Target, Dscam2 (Down syndrome cell adhesion molecule-like protein) from Entelegynae, possibly a single domain: MLLRGPKFTLEPPPKVQFSNSSGTAIPCAADGRPTPVITWMKNEGQVIQDILGLRHVRHDGSLVFSPFSPDEYRADIHAATYRCIATNSVGAIASRDINVRASK

Starting antibody Fv: VH: QITLKESGPTLVKPTQTLTLTCTVSGFSFSSREVNWIRQPPGKALEWLGVIYFDDYTEYNAAFMSRLTITKDNSKNQVVLTMNNMDPVDTATYYCARFRALSDSSALDYWGQGTLVTVSS VL: DIQMTQSPSSLSASVGDRVTITCKASQDIYNKLAWYQQKPGKAPKLLIYDAKKLHTGVPDRFSGSGYGTDFTFTISSLQPEDIATYFCQQLLNLPLTFGQGTKLEIK

Structure prediction before any mutation:
């Protein structure tokens, strides 16, 4: 059986901007053998936890920011730097820094 | 004010396909995620799936072979389609959505529910 | 999938009694737990989120506690209008999963 470390097939862009009314989904995907698992963290190494209806990670590996009302804005979520991590039994790779900014 | 309302048939025969519609209204939230949840008589609630604002869907693995959730934003409607209905699928079907509350979430907005009976 | 085990399945109490219902998660869900009230023929109504925070408009006699896997819901002084089934629910991961419910009756 041939094993292969992760390689991004869809690496997120370095900047993502979106409006509170639109939301956004930031794709991240990788291939490898075994198929890598996608996780997300803030640039300081904090693994993110889902807040369903605001920010979550989908099964396809995308980091999703739901549309939100202005009073739901949070700088620690909507004005932060993120990184996508792809991991399998062979190794782990990290994406570039993704600077996320939501407008209110 | 956000409201959700389920509509569709109340009686379905075994093997038929169920189609339910959730109509969503509200000022700023009509495009948010909508969940489908059912409750068999006298039993626990079962989450069926969710459709996101961008039409991505996620399904409970137990039902995913028979479920499709779609959205028509022009009509503020979310449609549940469930194939090959069986008497065990008799339940009240709800649509519901998340409200982010602090660092957590809850299903705060529920429709009134619609009872679907599956029998010959 | 995260399993939610709720107890008791039913319970009978008098007006004014303190009522306690427990919920156990099969894995750590932190504080990602909600409690709902469901009256016959009605949709569930959110009572408590984040394990212990009261939703707007919910009377103070309702409370919740716990973190991790073990959670408790309390009605400090049971009222006649509290006849309902009560459910816990985890909101950490999809699929969303619910406790089996506790049917509360007045003696």
């Amino acid at each position: 059986m041939l094993l292969r470390g992760p390689k991004f097939t869809l690496e997120p862009p370095p900047k993502v901007q979106f409006s509170n009314s639109s939301g956004t989904a930031i794709p991240c995907a990788a291939d490898g053998r075994p198929t890598p698992v996608i996780t997300w963290m803030k640039n300081e190494g904090q693994v993110i936890q889902d807040i369903l209806g605001l920010r979550h990670v989908r099964h396809d590996g995308s980091l999703v920011f739901s549309p939100f009302s202005p009073d739901e804005y949070r700088a620690d979520i909507h004005a932060a730097t993120y990184r996508c991590i792809a991991t399998n039994s062979v190794g782990a790779i990290a994406s570039r820094d993704i600077n996320v900014r939501a407008s209110k | 004010q956000i409201t959700l309302k389920e509509s569709g048939p109340t009686l379905v025969k075994p093997t038929q396909t169920l189609t339910l519609t959730c109509t969503v209204s509200g000022f700023s939230f009509s495009s948010r995620e909508v969940n489908w949840i059912r409750q068999p008589p006298g039993k626990a609630l079962e989450w069926l799936g969710v459709i996101y604002f961008d039409d991505y869907t996620e399904y409970n693995a137990a039902f995913m072979s028979r479920l499709t959730i779609t959205k028509d934003n022009s009509k503020n409607q979310v449609v549940l389609t469930m194939n090959n209905m069986d008497p065990v699928d008799t339940a009240t079907y709800y649509c519901a959505r998340f409200r982010a509350l602090s660092d957590s979430s809850a299903l705060d907005y529920w429709g009134q529910g619609t009872l679907v009976t599956v029998s010959s | 999938d995260i399993q939610m085990t709720q107890s008791p399945s039913s319970l009978s109490a008098s007006v004014g009694d303190r009522v306690t219902i427990t919920c156990k998660a099969s894995q750590d869900i932190y504080n990602k737990l909600a409690w709902y009230q469901q009256k016959p023929g009605k949709a569930p109504k959110l009572l408590i989120y984040d394990a212990k925070k009261l939703h707007t408009g919910v009377p103070d006699r309702f409370s919740g506690s716990g973190y991790g896997t073990d959670f408790t819901f309390t009605i400090s002084s049971l009222q006649p209008e509290d006849i309902a089934t009560y459910f816990c629910q985890q909101l950490l991961n999809l699929p969303l999963t619910f406790g089996q419910g506790t049917k509360l009756e007045i003696k």

The site is mostly loops. Target L52, G53 and L54 meet CDR-H3, while target H56, R58 and H59 face CDR-H2, as does a patch formed by G23, T24 and V64 through P67. Target E72 and R74 add charges opposite CDR-H1 and CDR-H3. Numbering is sequential along each chain rather than by an antibody scheme. Every structure and binding outcome here is computed, and nothing has been measured.

## Variant 1

The first mutations are heavy-chain Y56→W/A100→L and light-chain K32→T. Y56 rests against target R58 and D60, A100 sits on target L54, and K32 grazes target Q49 and D50.

Predicted affinity decreases sharply, and there is no reliable model of the complex. Both heavy-chain replacements add bulk, so crowding is plausible, but no single mutation can be blamed.

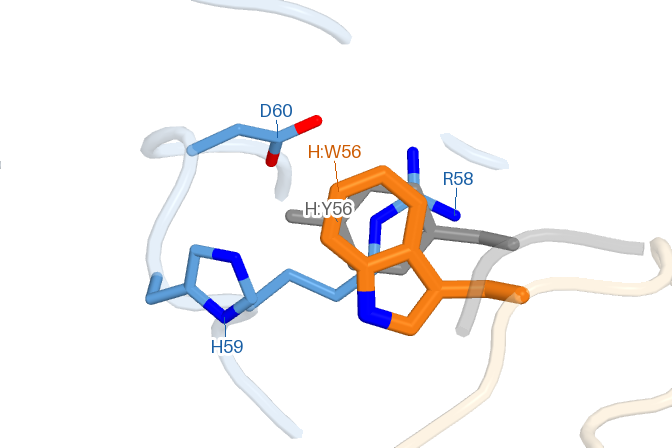
Heavy-chain Y56→W near target R58, H59 and D60, with the old side chain gray, the new one orange and target residues blue. Each close-up shows one of several predicted models, with close polar atoms joined by dashes; some don't hold up in repeat predictions, and the text doesn't count them.

## Variant 2

Again from the start come heavy-chain Y52→T/F98→M and light-chain Y30→L. Y52 packs against and hydrogen-bonds to target H56, F98 covers target L52 and G53, and Y30 just reaches target Q49.

The result is a large decrease in predicted affinity, with the binder's placement uncertain. Each mutation removes an aromatic ring, which may cost the broad surfaces that fit against this loop.

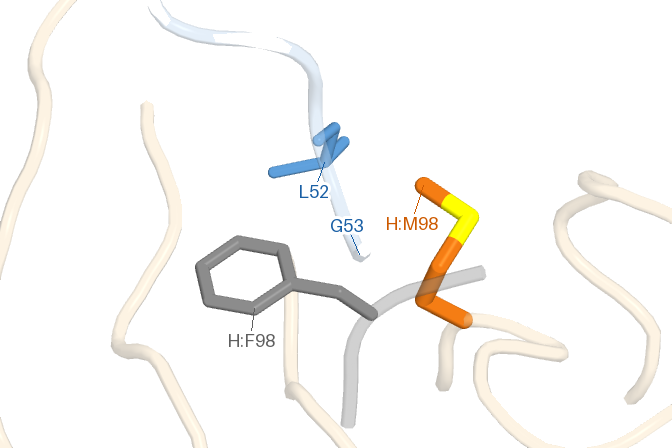
Heavy-chain F98→M beside target L52 and G53.

## Variant 3

Heavy-chain F53→H/E58→T alters CDR-H2. F53 lies across target G23, T24, V64, S66 and P67, while E58 hydrogen-bonds to the side chain and backbone of target H59.

Predicted affinity decreases steeply, and no dependable pose emerges. Histidine keeps a ring but is more polar than phenylalanine, and threonine may be too short to reach target H59.

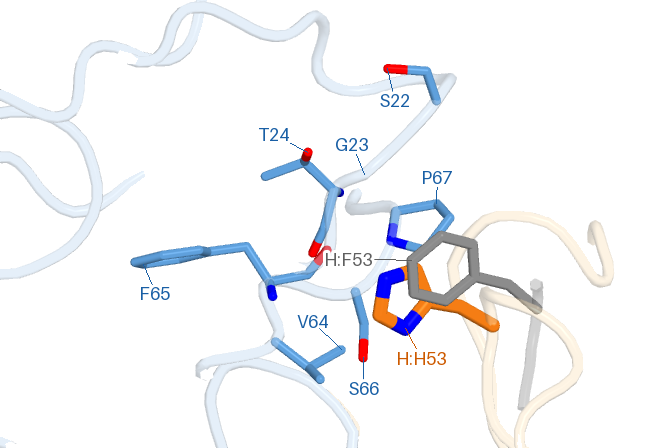
Heavy-chain F53→H, overlaid on the earlier pose, with target S22–T24 and V64–P67.

## Variant 4

Heavy-chain F53→L/F98→L is paired with light-chain Y30→F. The original phenylalanines cover the target patches around V64 and L52, respectively, and Y30 brushes target Q49.

A large decrease in predicted affinity follows, without a trustworthy complex. Leucine is still hydrophobic, so ring shape or size may matter at one or both heavy-chain positions.

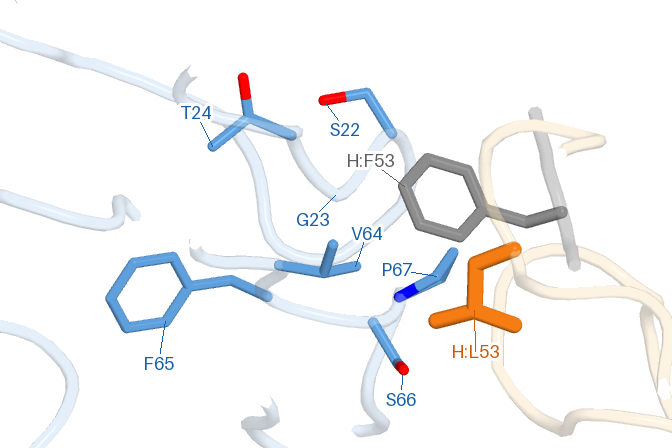
Heavy-chain F53→L, placed on the earlier pose, among target S22–T24 and V64–P67.

## Variant 5

Next is heavy-chain S31→K/Y52→W/R99→K. S31 lightly touches target P67, Y52 packs and hydrogen-bonds at target H56, and R99 has no consistent partner.

Predicted affinity increases, making this the best design so far, and all three mutations carry forward. W52 packs against target H56 without the hydrogen bond, and neither lysine makes steady contact. Heavy-chain E33 loses its bond to target S66, and heavy-chain Y56 leaves target D60. The broader indole may cover the histidine better, although the contacts do not establish which mutation helps.

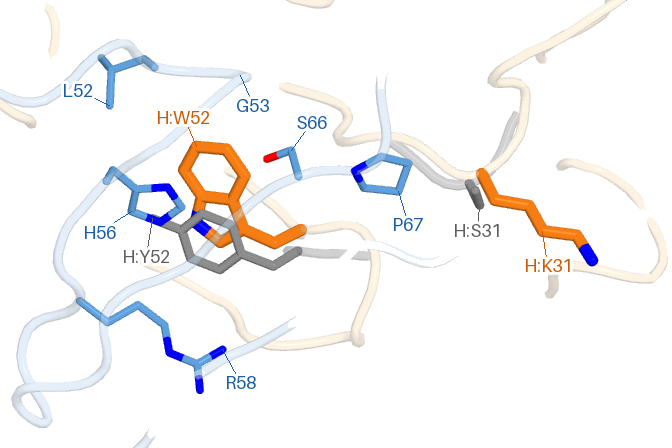
Heavy-chain S31→K/Y52→W with nearby target residues, including H56, R58 and P67.

## Variant 6

On that new background come heavy-chain R32→E and light-chain L91→F/L94→Q. R32 forms a salt bridge with target E72 and hydrogen-bonds to the target backbone at G53 and P67. Both leucines skim target L52.

Predicted affinity decreases greatly, and the pose is unresolved. Charge reversal is the likeliest cause, since glutamate would repel target E72 and cannot donate arginine's hydrogen bonds. The light-chain mutations may also contribute.

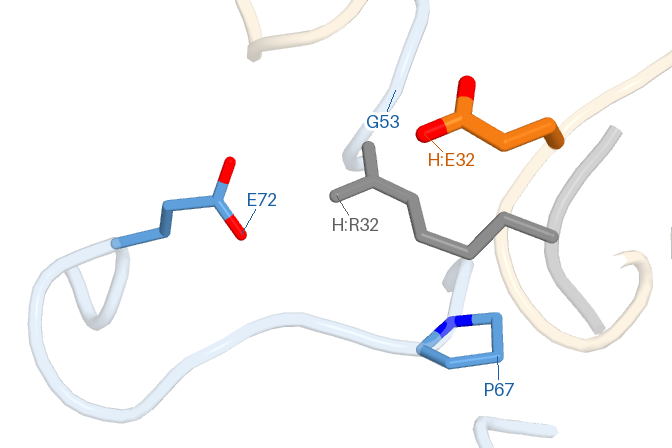
Heavy-chain R32→E with target G53, P67 and E72.

## Variant 7

This variant combines heavy-chain W52→E/S105→P with light-chain Y30→F. W52 lies against target H56, S105 touches target L52 and hydrogen-bonds to its backbone, and Y30 grazes target Q49.

Predicted affinity decreases sharply, despite some attractive new contacts. E52 hydrogen-bonds to target H56 and pairs with target R58, while F30 packs against target Q49. However, P105 keeps only the packing at L52, heavy-chain F29 leaves target S69, and heavy-chain R32 loses its bond to target G53. The new polar pairs pay a price for shedding water, so they may not make up for the lost indole and serine hydrogen bond.

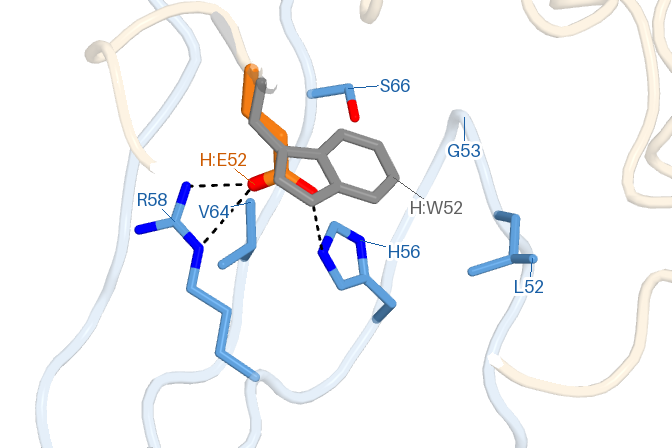
Heavy-chain W52→E amid target residues including H56, R58 and V64.

## Variant 8

Heavy-chain F53→D/S105→M replaces the ring covering target G23, T24 and V64 through P67, along with the serine bonded to the backbone of target L52.

The decrease in predicted affinity is large, and no convincing complex remains. Aspartate would probably bury an unpaired charge against valine and proline, while methionine may not fit the serine's space.

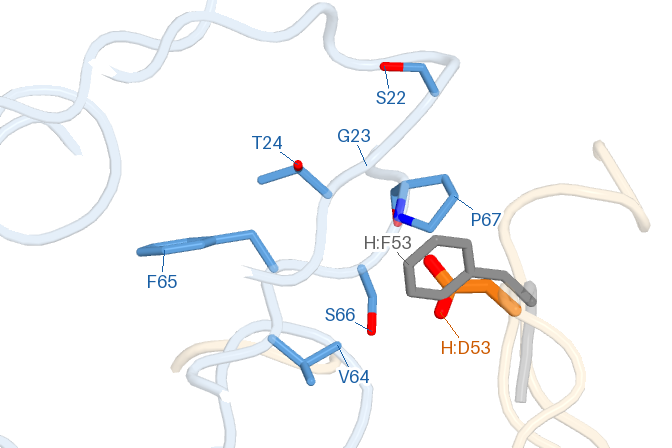
Heavy-chain F53→D, superimposed on the earlier pose, with target S22–T24 and V64–P67.

## Variant 9

Heavy-chain S102→Y/S105→Y changes two CDR-H3 serines. S102 hydrogen-bonds through its own backbone to target R74, and S105 bonds to the backbone of target L52.

Predicted affinity decreases by a wide margin, leaving no pose to trust. Backbone hydrogen bonds require a close approach, which the bulky tyrosines could obstruct.

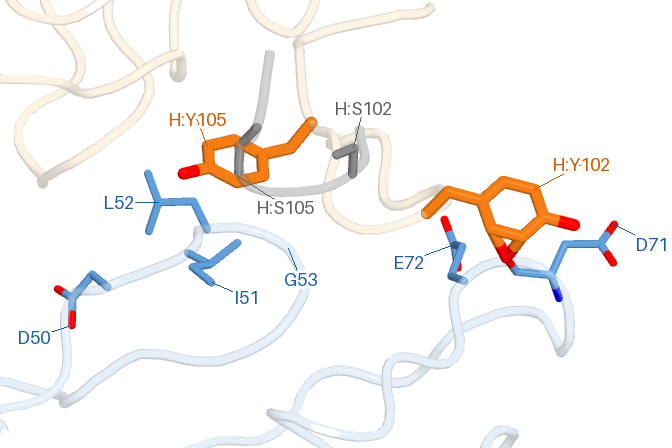
Heavy-chain S102→Y/S105→Y near target D50–G53, D71 and E72.

## Variant 10

In heavy-chain F53→K/Y56→R, the outgoing rings rest on the target's V64–P67 patch and on target R58, respectively.

This brings a steep decrease in predicted affinity and an uncertain binding geometry. Lysine likely suits the uncharged patch poorly, and the new arginine would face another positive charge in target R58.

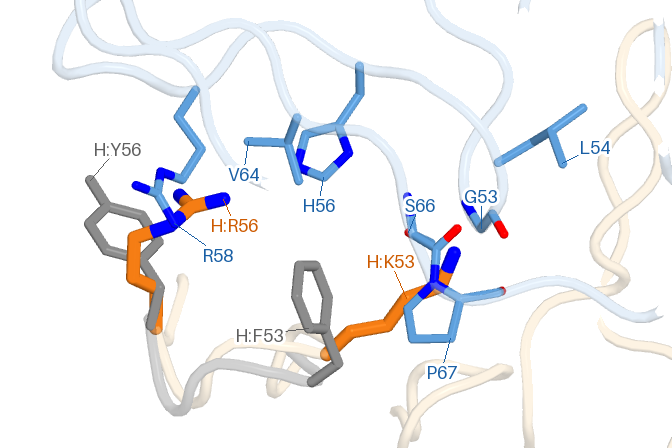
Heavy-chain F53→K/Y56→R, laid over the earlier pose, with target residues including R58, V64 and P67.

## Variant 11

Heavy-chain F29→L/E33→G modifies CDR-H1. F29 packs against target F68 and S69, whereas E33 only brushes target G53.

Predicted affinity decreases. Neither new residue holds a steady contact. Heavy-chain K31 gains target P67, and heavy-chain W52 gains target L52 and G53, but heavy-chain R32 and F98 lose their interactions with target G53, and heavy-chain F53 loses target T24. The smaller side chains may let the interface settle into a poorer fit.

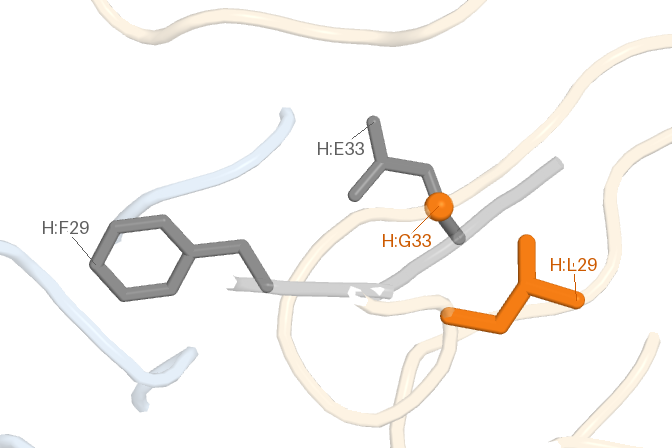
Heavy-chain F29→L/E33→G, with the old binder laid onto the new pose and no target residue close enough to draw.

## Variant 12

The same heavy-chain F29→L/E33→G now comes with light-chain N93→S. As before, F29 meets target F68 and S69 and E33 skims target G53, while N93 has no regular target contact.

Here too, predicted affinity decreases relative to the best design so far. None of the new residues steadily engages the target, and heavy-chain F53 loses both target G23 and T24. The shared heavy-chain pair is the probable cause.

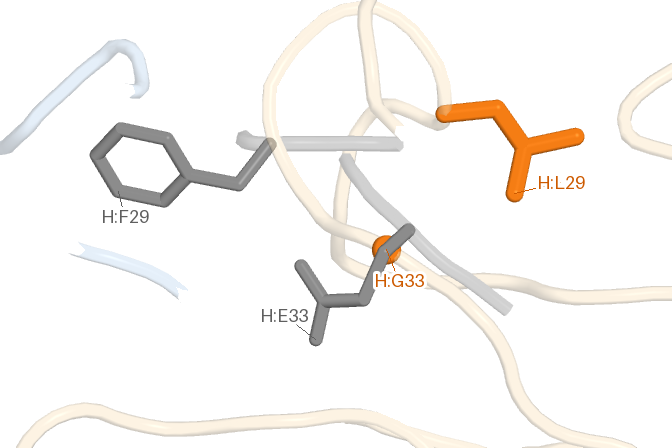
Heavy-chain F29→L/E33→G, with the old binder overlaid on this variant's pose and no target residue within drawing range.

## Variant 13

Heavy-chain F98→H/S104→M accompanies light-chain L92→Y. F98 sits on target L52 and G53, while S104 and L92 make glancing contact with target I51 and D50, respectively.

Predicted affinity decreases heavily, and the binder cannot be placed reliably. A polar histidine may be a poor partner for target L52, or the two enlarged side chains may crowd the loop.

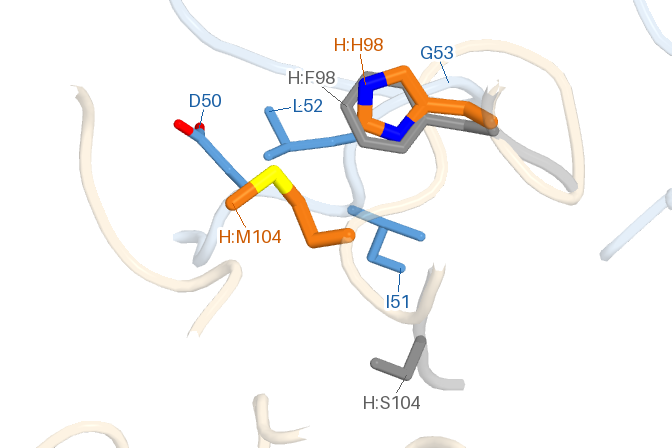
Heavy-chain F98→H/S104→M, set onto the earlier pose, beside target D50–G53.

## Variant 14

With heavy-chain F53→L/S105→R, the affected contacts are the ring's packing around target V64–P67 and the serine's packing and hydrogen bond at target L52.

There is a large decrease in predicted affinity, with no credible pose to inspect. Leucine may cover the patch incompletely, and arginine may be too long for its position. Neither is tested alone.

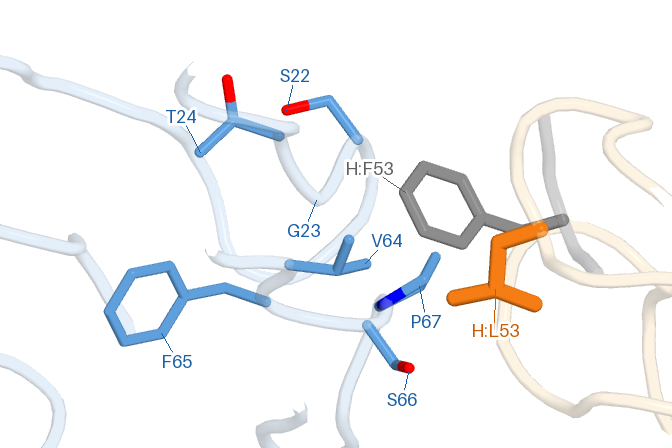
Heavy-chain F53→L, mapped onto the earlier pose, with target S22–T24 and V64–P67.

## Variant 15

Heavy-chain S102→G is combined with light-chain K32→N. S102 uses its backbone to hydrogen-bond to target R74, and K32 only just reaches target D50.

Predicted affinity increases, and both mutations join the best design so far. G102 keeps the backbone bond, which needs no side chain, and N32 lightly touches target Q49 and D50. Heavy-chain K99 now forms a salt bridge with target D71 and packs against target E72. Heavy-chain E33 regains its bond to target S66, although heavy-chain R32 loses its bond to target G53. Glycine's flexibility may help CDR-H3 settle against the acidic helix, but the two mutations cannot be separated.

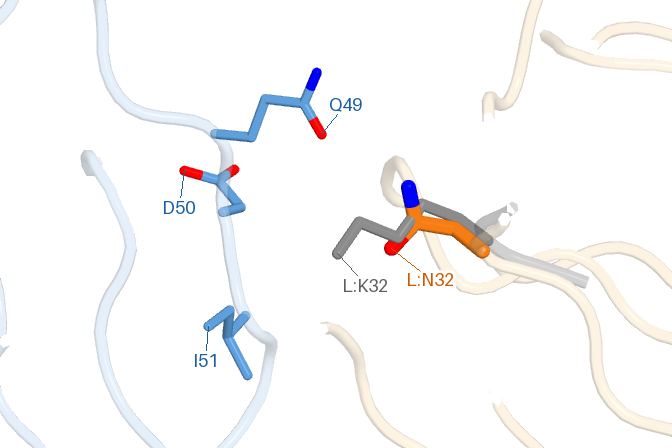
Light-chain K32→N beside target Q49, D50 and I51.

## Variant 16

Heavy-chain R32→S/S104→E is made on the updated design. R32 forms a salt bridge with target E72, and S104 grazes target I51.

Predicted affinity decreases sharply. S32 has no steady partner, E104 lies against target R58 and H59 and bonds to H59 through its own backbone, and heavy-chain F53 loses target F65. The new neighbors of position 104 suggest a rearrangement that fails to compensate for the missing salt bridge.

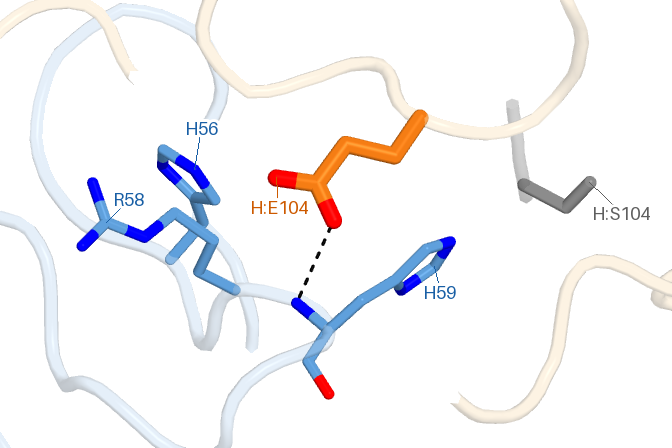
Heavy-chain S104→E with target H56, R58 and H59, the old binder overlaid on the new pose.

## Variant 17

Here heavy-chain R32→L comes with light-chain Y30→F/L94→N. R32 pairs with target E72, Y30 now packs against target Q49, and L94 brushes target L52.

The outcome is a large decrease in predicted affinity, with no well-defined complex. Leucine cannot form the salt bridge, a loss that plausibly contributes in all three variants replacing heavy-chain R32.

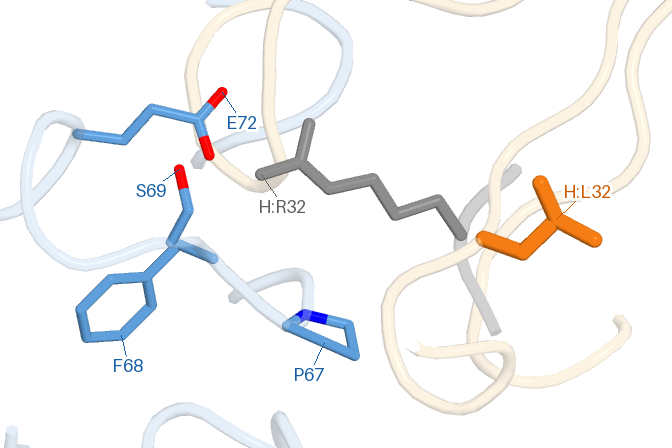
Heavy-chain R32→L, superimposed on the earlier pose, near target P67, F68, S69 and E72.

## The resulting design

The overall best is variant 15: VH: QITLKESGPTLVKPTQTLTLTCTVSGFSFSKREVNWIRQPPGKALEWLGVIWFDDYTEYNAAFMSRLTITKDNSKNQVVLTMNNMDPVDTATYYCARFKALGDSSALDYWGQGTLVTVSS VL: DIQMTQSPSSLSASVGDRVTITCKASQDIYNNLAWYQQKPGKAPKLLIYDAKKLHTGVPDRFSGSGYGTDFTFTISSLQPEDIATYFCQQLLNLPLTFGQGTKLEIK

It carries heavy-chain S31→K/Y52→W/R99→K/S102→G and light-chain K32→N. Predicted affinity increases greatly over the start, and the interface is modelled with confidence.

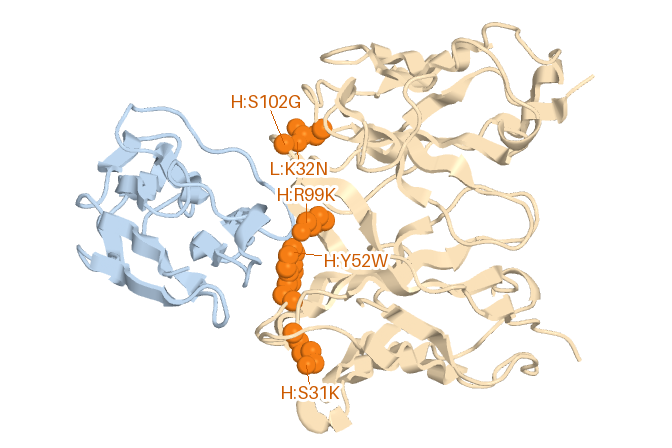
The whole final complex, with the target pale blue, the binder pale orange and side chains that differ from the start as orange spheres.

## What the predictions favor

The heavy chain carries nearly all of the modelled interface, with light-chain Y30 adding packing against target Q49. Because mutations always come in groups, the preferences at individual positions are inferences.

The predictions favor an aromatic core: heavy-chain F53 on target G23, T24 and V64–P67, heavy-chain F98 on target L52 and G53, and heavy-chain W52 on target H56. Heavy-chain Y56 extends this to target R58 and H59, and heavy-chain F29 to target S21 and S69.

Around that core, they favor complementary charges and hydrogen bonds. Heavy-chain R32 and K99 pair with target E72 and D71, heavy-chain D54 with target R58, and heavy-chain E33 with target S66. Where CDR-H3 approaches closely, small residues are preferred: heavy-chain A100, G102 and S105 make backbone-mediated hydrogen bonds with target E72, R74 and L52, respectively.

The changes to avoid, on these predictions, are replacing the core rings with charged, polar or aliphatic side chains, removing the positive charge at heavy-chain R32, and adding bulk at those small CDR-H3 positions.